A tyrosine set in a helix, with lysine, arginine and glutamate side chains nearby, marks the site considered here on a DUF4760 domain-containing protein from an unclassified member of the Leptolyngbyaceae. The binder is an antibody Fv, numbered sequentially along each chain. Every structure and binding outcome below is computed, and none comes from experiment.

Target sequence: MKSEVTDILNFFEEMALAINSKLVDENTLRGFFRGIVLTHVEKFYPWIKRRREIANSEKVFQSITELYERWQNGDGKQI

Starting Fv: VH: EVQLQQSGAELVKAGASVKLSCPASGLNSTLDYMHWVKQRPEQGLEWIGRILPDEGLTKFDPKFQGKATITADTSSNTAYLQLSSLTSEDTAVYYCARQFITTIDYWGQGTTLTVSS VL: DIQMTQSSSSFSVSLGDRVTITCKATEDIRNRLAWYQQKPGSAPRLLISGASNLRTGVPSRFSGSGSGKDYTLSITSLQTEDVATYYCQQYYEAPVTFGGGTKLEIK

The predicted pose of the binder on its target:
Amino acid sequence: MKSEVTDILNFFEEMALAINSKLVDENTLRGFFRGIVLTHVEKFYPWIKRRREIANSEKVFQSITELYERWQNGDGKQI
Amino acid sequence: EVQLQQSGAELVKAGASVKLSCPASGLNSTLDYMHWVKQRPEQGLEWIGRILPDEGLTKFDPKFQGKATITADTSSNTAYLQLSSLTSEDTAVYYCARQFITTIDYWGQGTTLTVSS
Amino acid sequence: DIQMTQSSSSFSVSLGDRVTITCKATEDIRNRLAWYQQKPGSAPRLLISGASNLRTGVPSRFSGSGSGKDYTLSITSLQTEDVATYYCQQYYEAPVTFGGGTKLEIK
């Protein structure tokens, strides 16, 4: 379970890094992946927080967190 | 809906300790940070610290190290703030607040603490 | 640690005005910035997260912008209920820190 969650989070982090570095077209990827990114980051955020506390670093999984907040923009959703 | 029902106002003598409570209701609240924030009369907001309730992991602003203790009871979904060696500088409103994902979104009504000499 | 500075402690404003409140961080906080509204006797209310994400139920006359170290909260067509103190807050790293607040007063 933890290995699978880490693999999923690493995949999203690598995708987010490529997007944030402008190596791929963000608008196209947002069209396909916005919903998936928002739901998965929200689902796994407890694991991200735990990893950050263990590492004593707020930078762990930084790229997917940046993408998550950027892709919420204009949505207005509050849970 | 998340609701934070903080304990009532406290009047406490200098030198004593006090423990403030923040029972929470709402889904999945045990997986997110609970924060404590101080606001002195007519002053700004000061972050005291936070707890991740499931893990008991805490972090504090250095100004509150040794002054504040934060605990949680996951069975009652309640966070606590204990303040020791009270002085007049501890007279303030104390807010608990829940982080929703990345940001603090839900605030309690605040507990007024008055420290008398 | 990251300090947040709101350069103005208060503004005198008129109804209908466009108001801009500024907030400056000592380090790049990568848009991990929130704006809160606080009225006397009440807890703060989250208006904006991620520098520019307007929260559900917040009137569209509120908006946020900025990047890096420099951020703004704008209110177009100021209403009576917008008279309050406004705080910025960074959540890029612990310790979490707030700006000193900017109070709006009707003139």

In the starting model, heavy-chain Y33 and I101 lie against the helical stretch containing that tyrosine, target Y45. Heavy-chain T102 and light-chain Y91 hydrogen-bond to target E69, and salt bridges reach target K49, R50, E53, E58, K59 and E66. Each variant is built on the baseline, the best design so far, and compared with it.

Introduced into the starting design, heavy-chain T30S+L52D greatly boosts predicted binding. In CDR-H2, L52 only grazes target K49, whereas D52 forms a salt bridge with it as heavy-chain D32 gives up its own. In CDR-H1, S30 rests on target P46 and hydrogen-bonds to K49 through its backbone, where threonine had no stable contact. Neighbouring L31 settles against target E42 and Y45. A better fit around the lysine plausibly explains the gain, and both mutations enter the baseline.

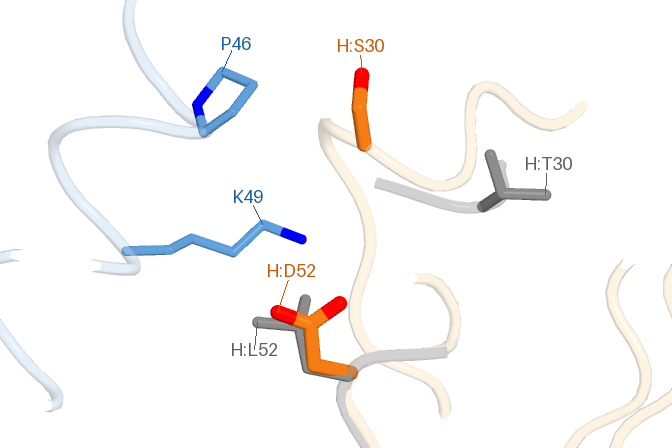
Heavy-chain T30S+L52D beside target P46 and K49, with old side chains in gray (overlaid on the new pose), new ones in orange and target residues in blue. Only one of the repeated predictions is pictured each time, with dashes for its possible hydrogen bonds; the description keeps to bonds found in a majority of the models.

With light-chain L54H+T56V, predicted binding is essentially unchanged. In CDR-L2, H54 trades a glancing contact with target N73 for a backbone-to-backbone hydrogen bond with G74, and V56 merely brushes target G76 and I79. These peripheral contacts seem to add little, and the baseline stands.

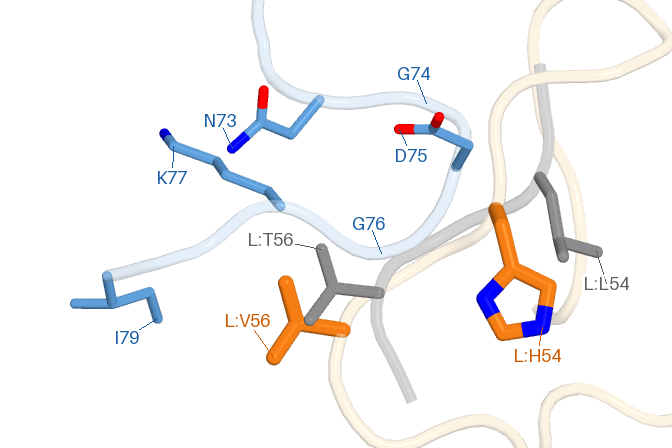
Light-chain L54H+T56V near target N73, G74, G76 and I79.

Heavy-chain R50Y with light-chain Y92E is expected to leave the antibody binding less tightly. The tyrosine cannot replace the arginine's salt bridge to target E58. In CDR-L3, E92 abandons the ring's packing on target K59 and lies at the fringe of E58, while light-chain E93 loses its bridge to K59. Both mutations remove positive charge or add negative charge near an acidic residue, a likely liability. Neither is kept.

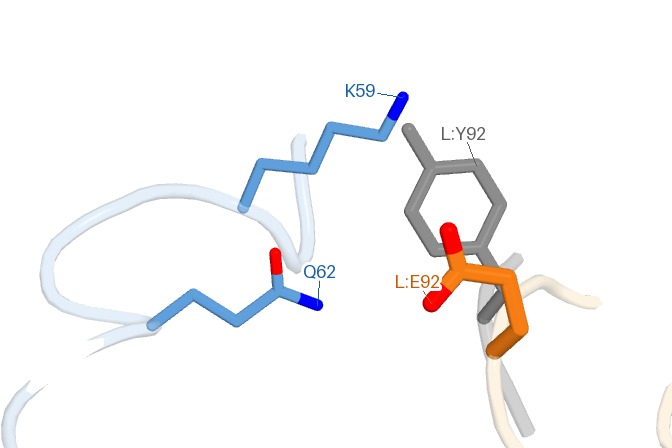
Light-chain Y92E with target K59 and Q62.

Against the baseline, heavy-chain S30T+T102L with light-chain L54R ranks lower for predicted binding. Heavy-chain position 30 and light-chain position 54 keep their contacts. In CDR-H3, L102 packs against target T65 and E69 but lacks threonine's hydrogen bond to E69, and light-chain S49 also loses its bond to that glutamate. Leucine may be too bulky here, though it is not tested alone. The baseline is retained.

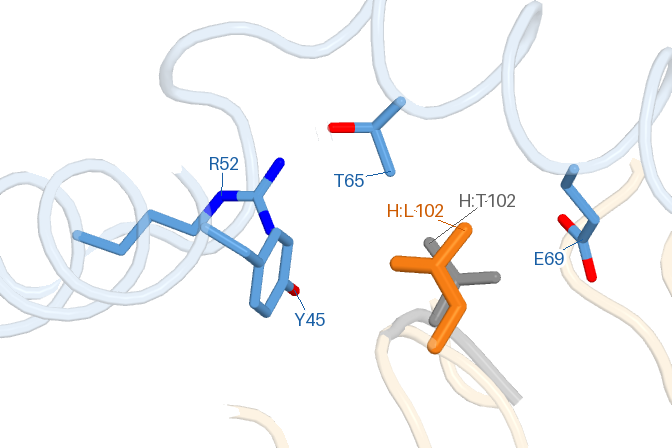
Heavy-chain T102L with target Y45, R52, T65 and E69.

Swapped into the baseline, heavy-chain L57I+F100H+T102V improves modelled binding. I57 lies on target E53 as leucine did. F100 only skims target Y68, but the histidine ring has nitrogens with which to hydrogen-bond to it. V102 packs on target T65 and E69 and, like leucine, forfeits the hydrogen bond, so that bond appears dispensable. Valine also preserves threonine's compact, branched shape. Light-chain R55 gains a salt bridge to E69, and all three mutations carry forward.

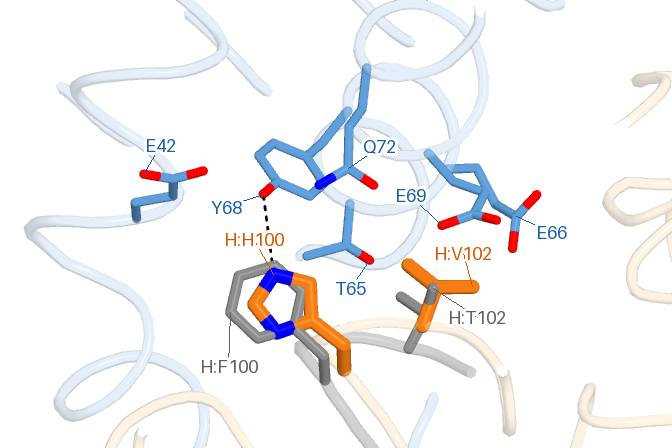
Heavy-chain T102V+F100H with target T65, Y68 and E69.

After heavy-chain D54E+Q99R, predicted binding is sharply reduced. Position 54 has no lasting contact with either side chain. Where glutamine grazed target Y45, R99 hydrogen-bonds to it and bridges to target E58, but also approaches the like charge of target R52. The pose shifts, and CDR-H1 loses backbone bonds to target K49 and packing on E42. Those losses may outweigh the new bonds, and the pair is discarded.

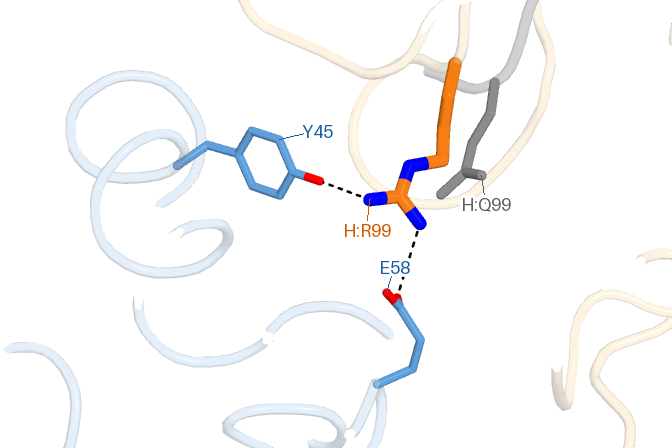
Heavy-chain Q99R with target Y45 and E58.

Light-chain S49I+Y91I+Y92R is expected to leave the antibody binding about as tightly. Framework residue I49 still touches target E69 but cannot hydrogen-bond to it. I91 surrenders the tyrosine's contacts with target E66, and R92 hydrogen-bonds to target Q62 while releasing K59. New packing elsewhere, including heavy-chain V102 on target Y68, may compensate. The baseline does not change.

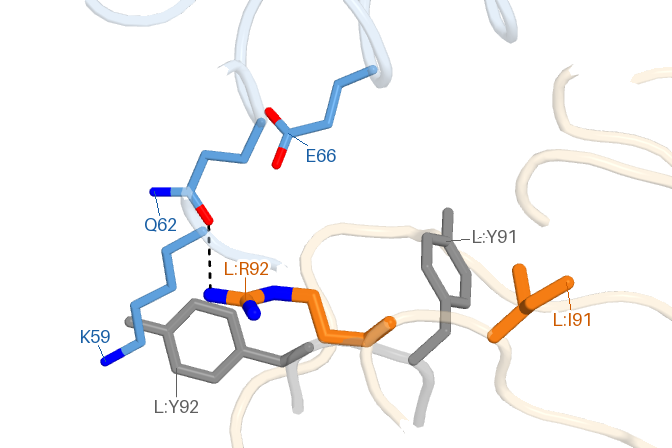
Light-chain Y92R+Y91I with target K59, Q62 and E66.

Heavy-chain R50H+I101V with light-chain R32D ranks far below the baseline in predicted binding. The shorter, mostly neutral H50 loses the salt bridge to target E58. V101 keeps target Y45, T65 and Y68 but no longer reaches V41. In CDR-L1, D32 preserves a hydrogen bond to target Q62 while placing a carboxylate beside target E66. Lost attraction, thinner packing and repulsion could each contribute, and all three mutations are dropped.

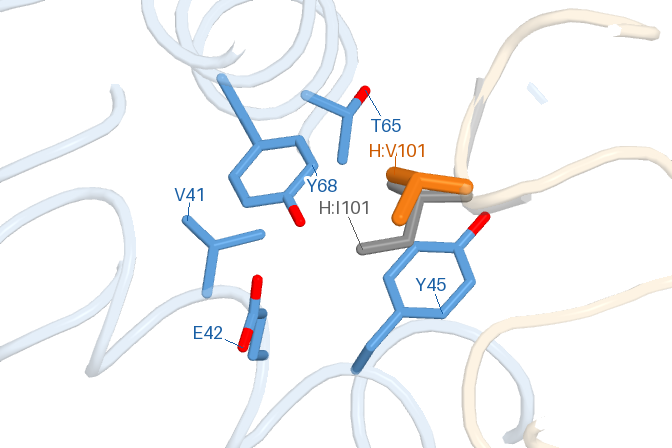
Heavy-chain I101V with target V41, Y45, T65 and Y68.

Placed in the baseline, heavy-chain E55D+I57V with light-chain R32K impairs predicted binding. D55 exchanges a marginal contact with target R50 for an unfavorable approach to target E53, on which V57 still packs. K32 gains a salt bridge to target E66 but lets go of Q62, and heavy-chain Y33 slips off target Y45. A new salt bridge evidently need not offset such changes, and the variant is set aside.

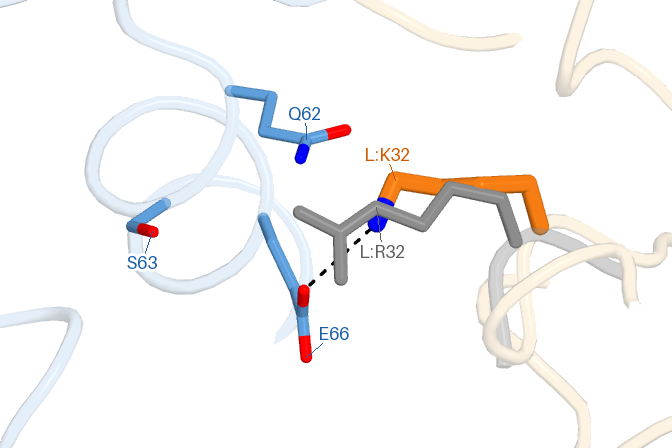
Light-chain R32K with target Q62, S63 and E66.

With light-chain R30S+Y91R, predicted binding is improved. Position 30 has no persistent contact before or after. Y91 hydrogen-bonds to and packs on target E66, whereas R91 forms salt bridges with both E66 and E69. These glutamates lie about one helical turn apart, a spacing that suits arginine's broad, positive head group. This is the likelier source of the gain, although the mutations are not separated. Both join the baseline.

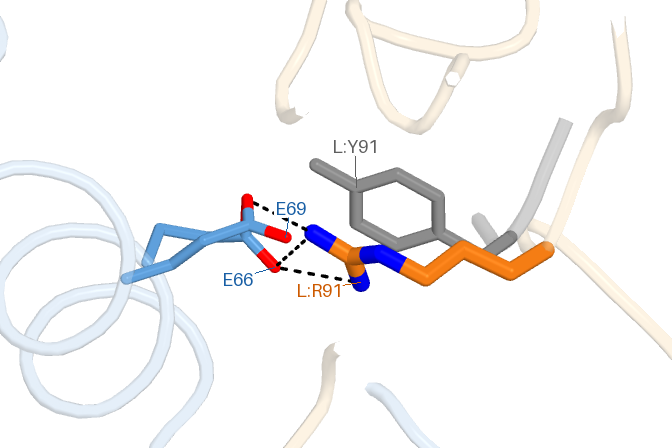
Light-chain Y91R with target E66 and E69.

Heavy-chain P53L+Q99R with light-chain V96P is expected to leave the antibody binding more tightly. Neither heavy-chain position 53 nor light-chain position 96 holds the target, before or after. R99 again bonds to target Y45 and E58 near R52, but this time the pose holds, and heavy-chain Y33 gains packing and a hydrogen bond to Y45. The arginine's value therefore seems to depend on its companions, which may reshape the loops. All three are adopted. In this new baseline, light-chain R91 no longer makes a stable contact.

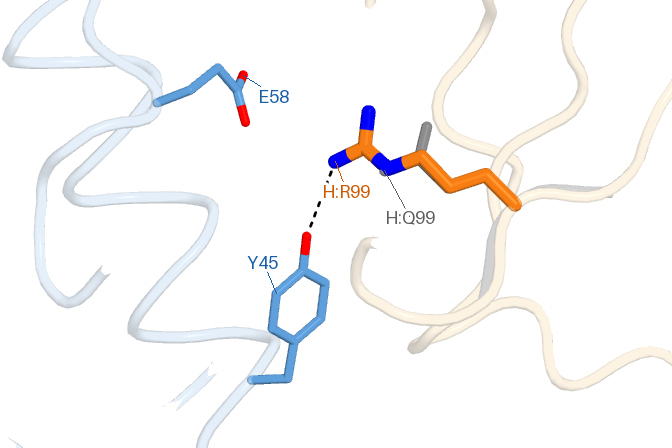
Heavy-chain Q99R with target Y45 and E58.

Compared with the baseline, heavy-chain D105E with light-chain N53D+T56Q ranks much lower for predicted binding. Position 105 stays clear of the target, and D53 packs on target R70 as asparagine did. Q56 reaches target I79 but gives up threonine's side-chain bond to target N73 and its hold on G74. Heavy-chain Y33 also detaches from target Y45, suggesting a disturbance beyond CDR-L2. None is retained.

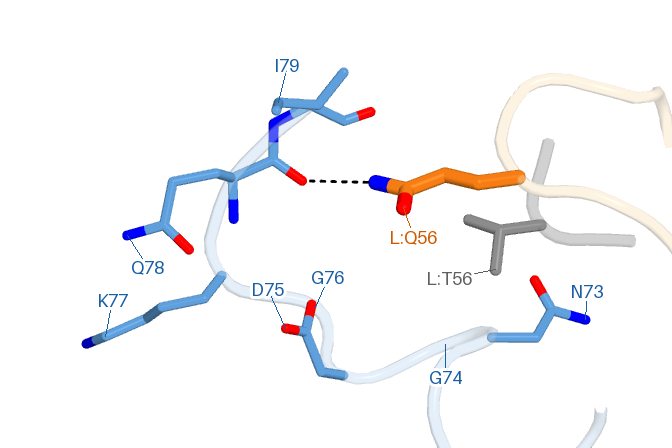
Light-chain T56Q with target N73, G74 and I79.

Made in the baseline, heavy-chain H100F with light-chain R91I severely impairs computed binding. Phenylalanine still packs on target Y68 but cannot form histidine's hydrogen bond, and heavy-chain Y33 loses its bond to target Y45. Neither R91 nor I91 has a durable contact, although removing a positive charge near the acidic helix could matter. The baseline keeps its histidine and arginine.

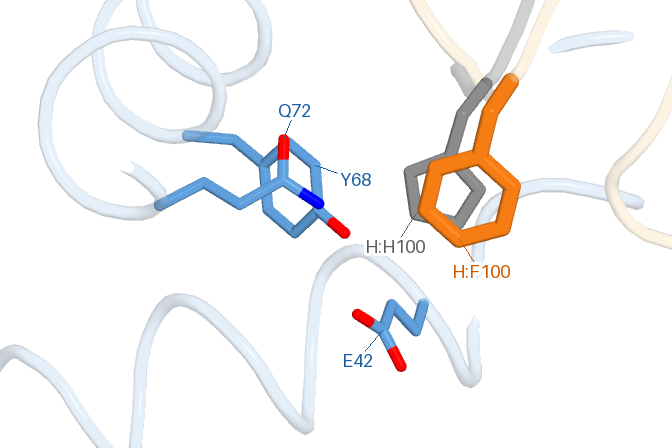
Heavy-chain H100F with target E42, Y68 and Q72.

After heavy-chain D105E with light-chain N53Q, predicted binding is greatly reduced. Q53 preserves the packing on target R70 and position 105 remains out of contact, so the mutated residues' contacts do not explain the drop. Both variants containing D105E fare badly and lose the bond from heavy-chain Y33 to target Y45, hinting that the aspartate supports CDR-H3 from within. Both also alter light-chain N53, however, so the cause is unresolved. The pair is rejected.

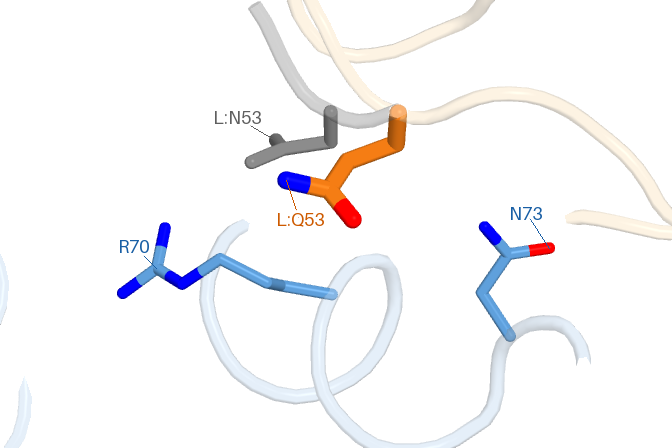
Light-chain N53Q with target R70 and N73.

Light-chain R32G+L54R is expected to leave binding about as tight as before. Glycine erases the arginine's hydrogen bond to target Q62, its salt bridge to E66 and its packing on both. R54 keeps leucine's backbone bond to target N73. R32 thus looks dispensable despite its contacts, perhaps because exposed polar groups are nearly as well satisfied by water. The baseline is unchanged.

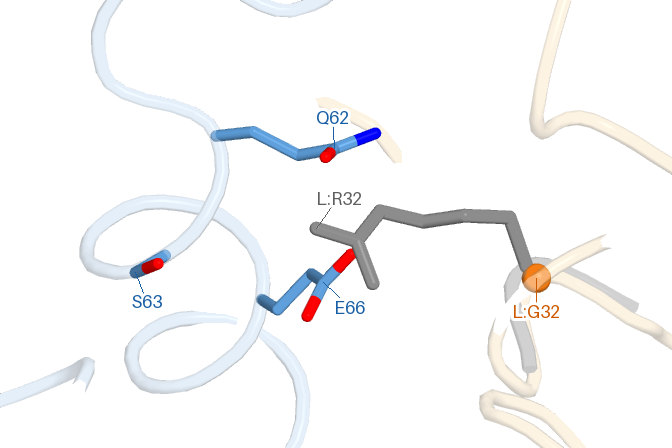
Light-chain R32G with target Q62, S63 and E66.

Set beside the baseline, heavy-chain L53P with light-chain R91Y ranks far lower for predicted binding. Both restore starting residues. Position 53 remains out of contact and Y91 just brushes target Q62, yet the pose shifts: heavy-chain S30 loses target K49, and L31 leaves target E42 and Y45. One or both baseline residues may help position the loops indirectly, and both stay.

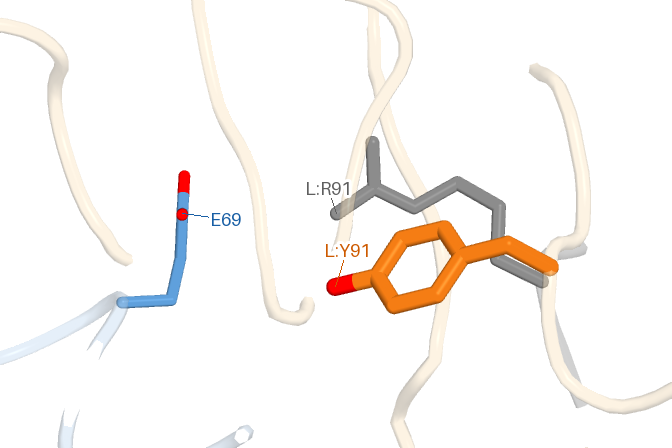
Light-chain R91Y with target E69.

Introduced into the baseline, heavy-chain S30T+L31Y+H100L strongly impairs modelled binding. T30 loses the backbone bond to target K49, the larger Y31 moves from target E42 and Y45 to P46, and L100 loses target Y68 altogether. The pose shifts and heavy-chain Y33 leaves Y45. Threonine made the K49 bond in an earlier variant, so the other two mutations are the stronger suspects. None carries forward.

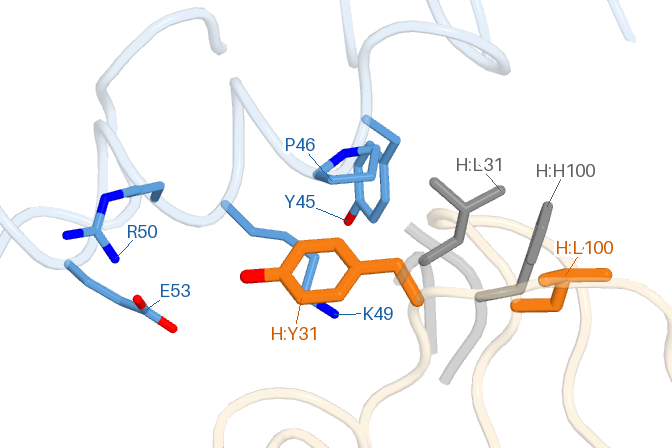
Heavy-chain L31Y+H100L with target Y45, P46 and K49, the old binder overlaid on the new pose.

With heavy-chain I57T+T103Q and light-chain R91I, predicted binding is reduced. T57 gains a hydrogen bond to target E53, which isoleucine only grazes in this baseline. The longer Q103 packs on target E69 but loses threonine's hydrogen bond. I91 barely reaches target Q62, where arginine had no stable contact, and CDR-L2 loses backbone bonds to target N73. The added bond apparently cannot repay these losses and the missing charge, so the baseline stands.

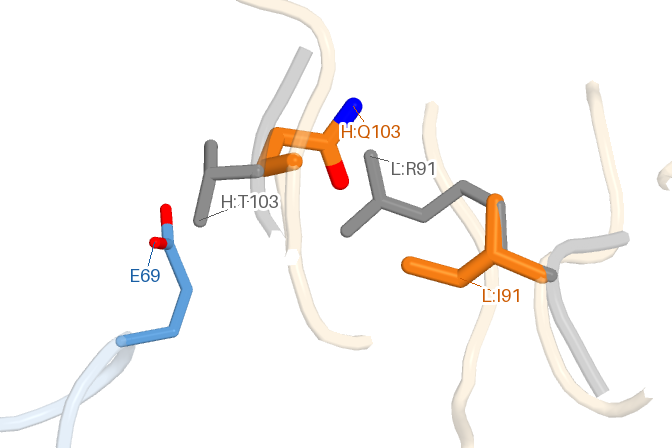
Heavy-chain T103Q and light-chain R91I with target E69.

The best design overall is the baseline formed by adding heavy-chain P53L+Q99R and light-chain V96P. It also carries heavy-chain T30S+L52D+L57I+F100H+T102V and light-chain R30S+Y91R. It is predicted to bind far better than the starting antibody, with a confidently modelled interface.

Its sequence: VH: EVQLQQSGAELVKAGASVKLSCPASGLNSSLDYMHWVKQRPEQGLEWIGRIDLDEGITKFDPKFQGKATITADTSSNTAYLQLSSLTSEDTAVYYCARRHIVTIDYWGQGTTLTVSS VL: DIQMTQSSSSFSVSLGDRVTITCKATEDISNRLAWYQQKPGSAPRLLISGASNLRTGVPSRFSGSGSGKDYTLSITSLQTEDVATYYCQQRYEAPPTFGGGTKLEIK

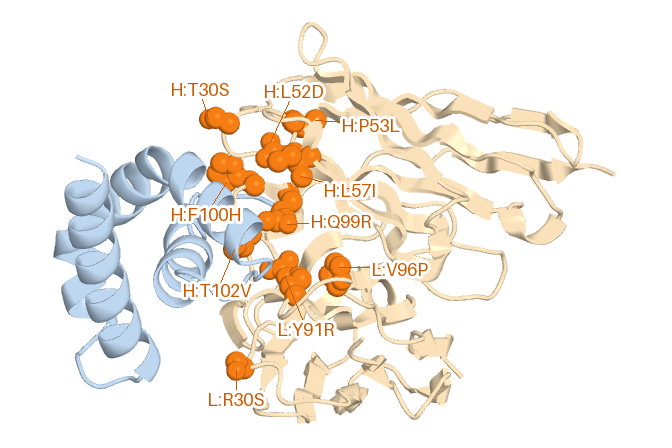
The final complex, with the target in pale blue, the binder in pale orange and side chains that differ from the start as orange spheres.

The predictions favor a binder that surrounds target Y45 and Y68 with closely fitted side chains: leucine at heavy-chain 31, tyrosine at 33, a hydrogen-bonding histidine at 100 and isoleucine at 101. Compact, branched residues at heavy-chain 102 and 103 suit target T65 and E69, with a hydroxyl at 103 to bond the glutamate. Target K49 is best met by aspartates at heavy-chain 52 and 54 and by the backbone of CDR-H1. Target E53 and E58 are matched by arginines at heavy-chain 50 and 99, the latter only with suitable neighbours. On the light chain, arginine is favored at 91 near the acidic helix, even without a persistent salt bridge, while positions 32 and 54 are more tolerant.

The models argue against acidic side chains beside target E53, E58 or E66, against extra bulk at heavy-chain 31, 102 or 103, and against changes that pull CDR-H1 away from target Y45 and K49. They also advise caution with residues that make no direct contact, such as heavy-chain L53 and D105. Because the mutations are tested in groups, these preferences remain inferences about combinations.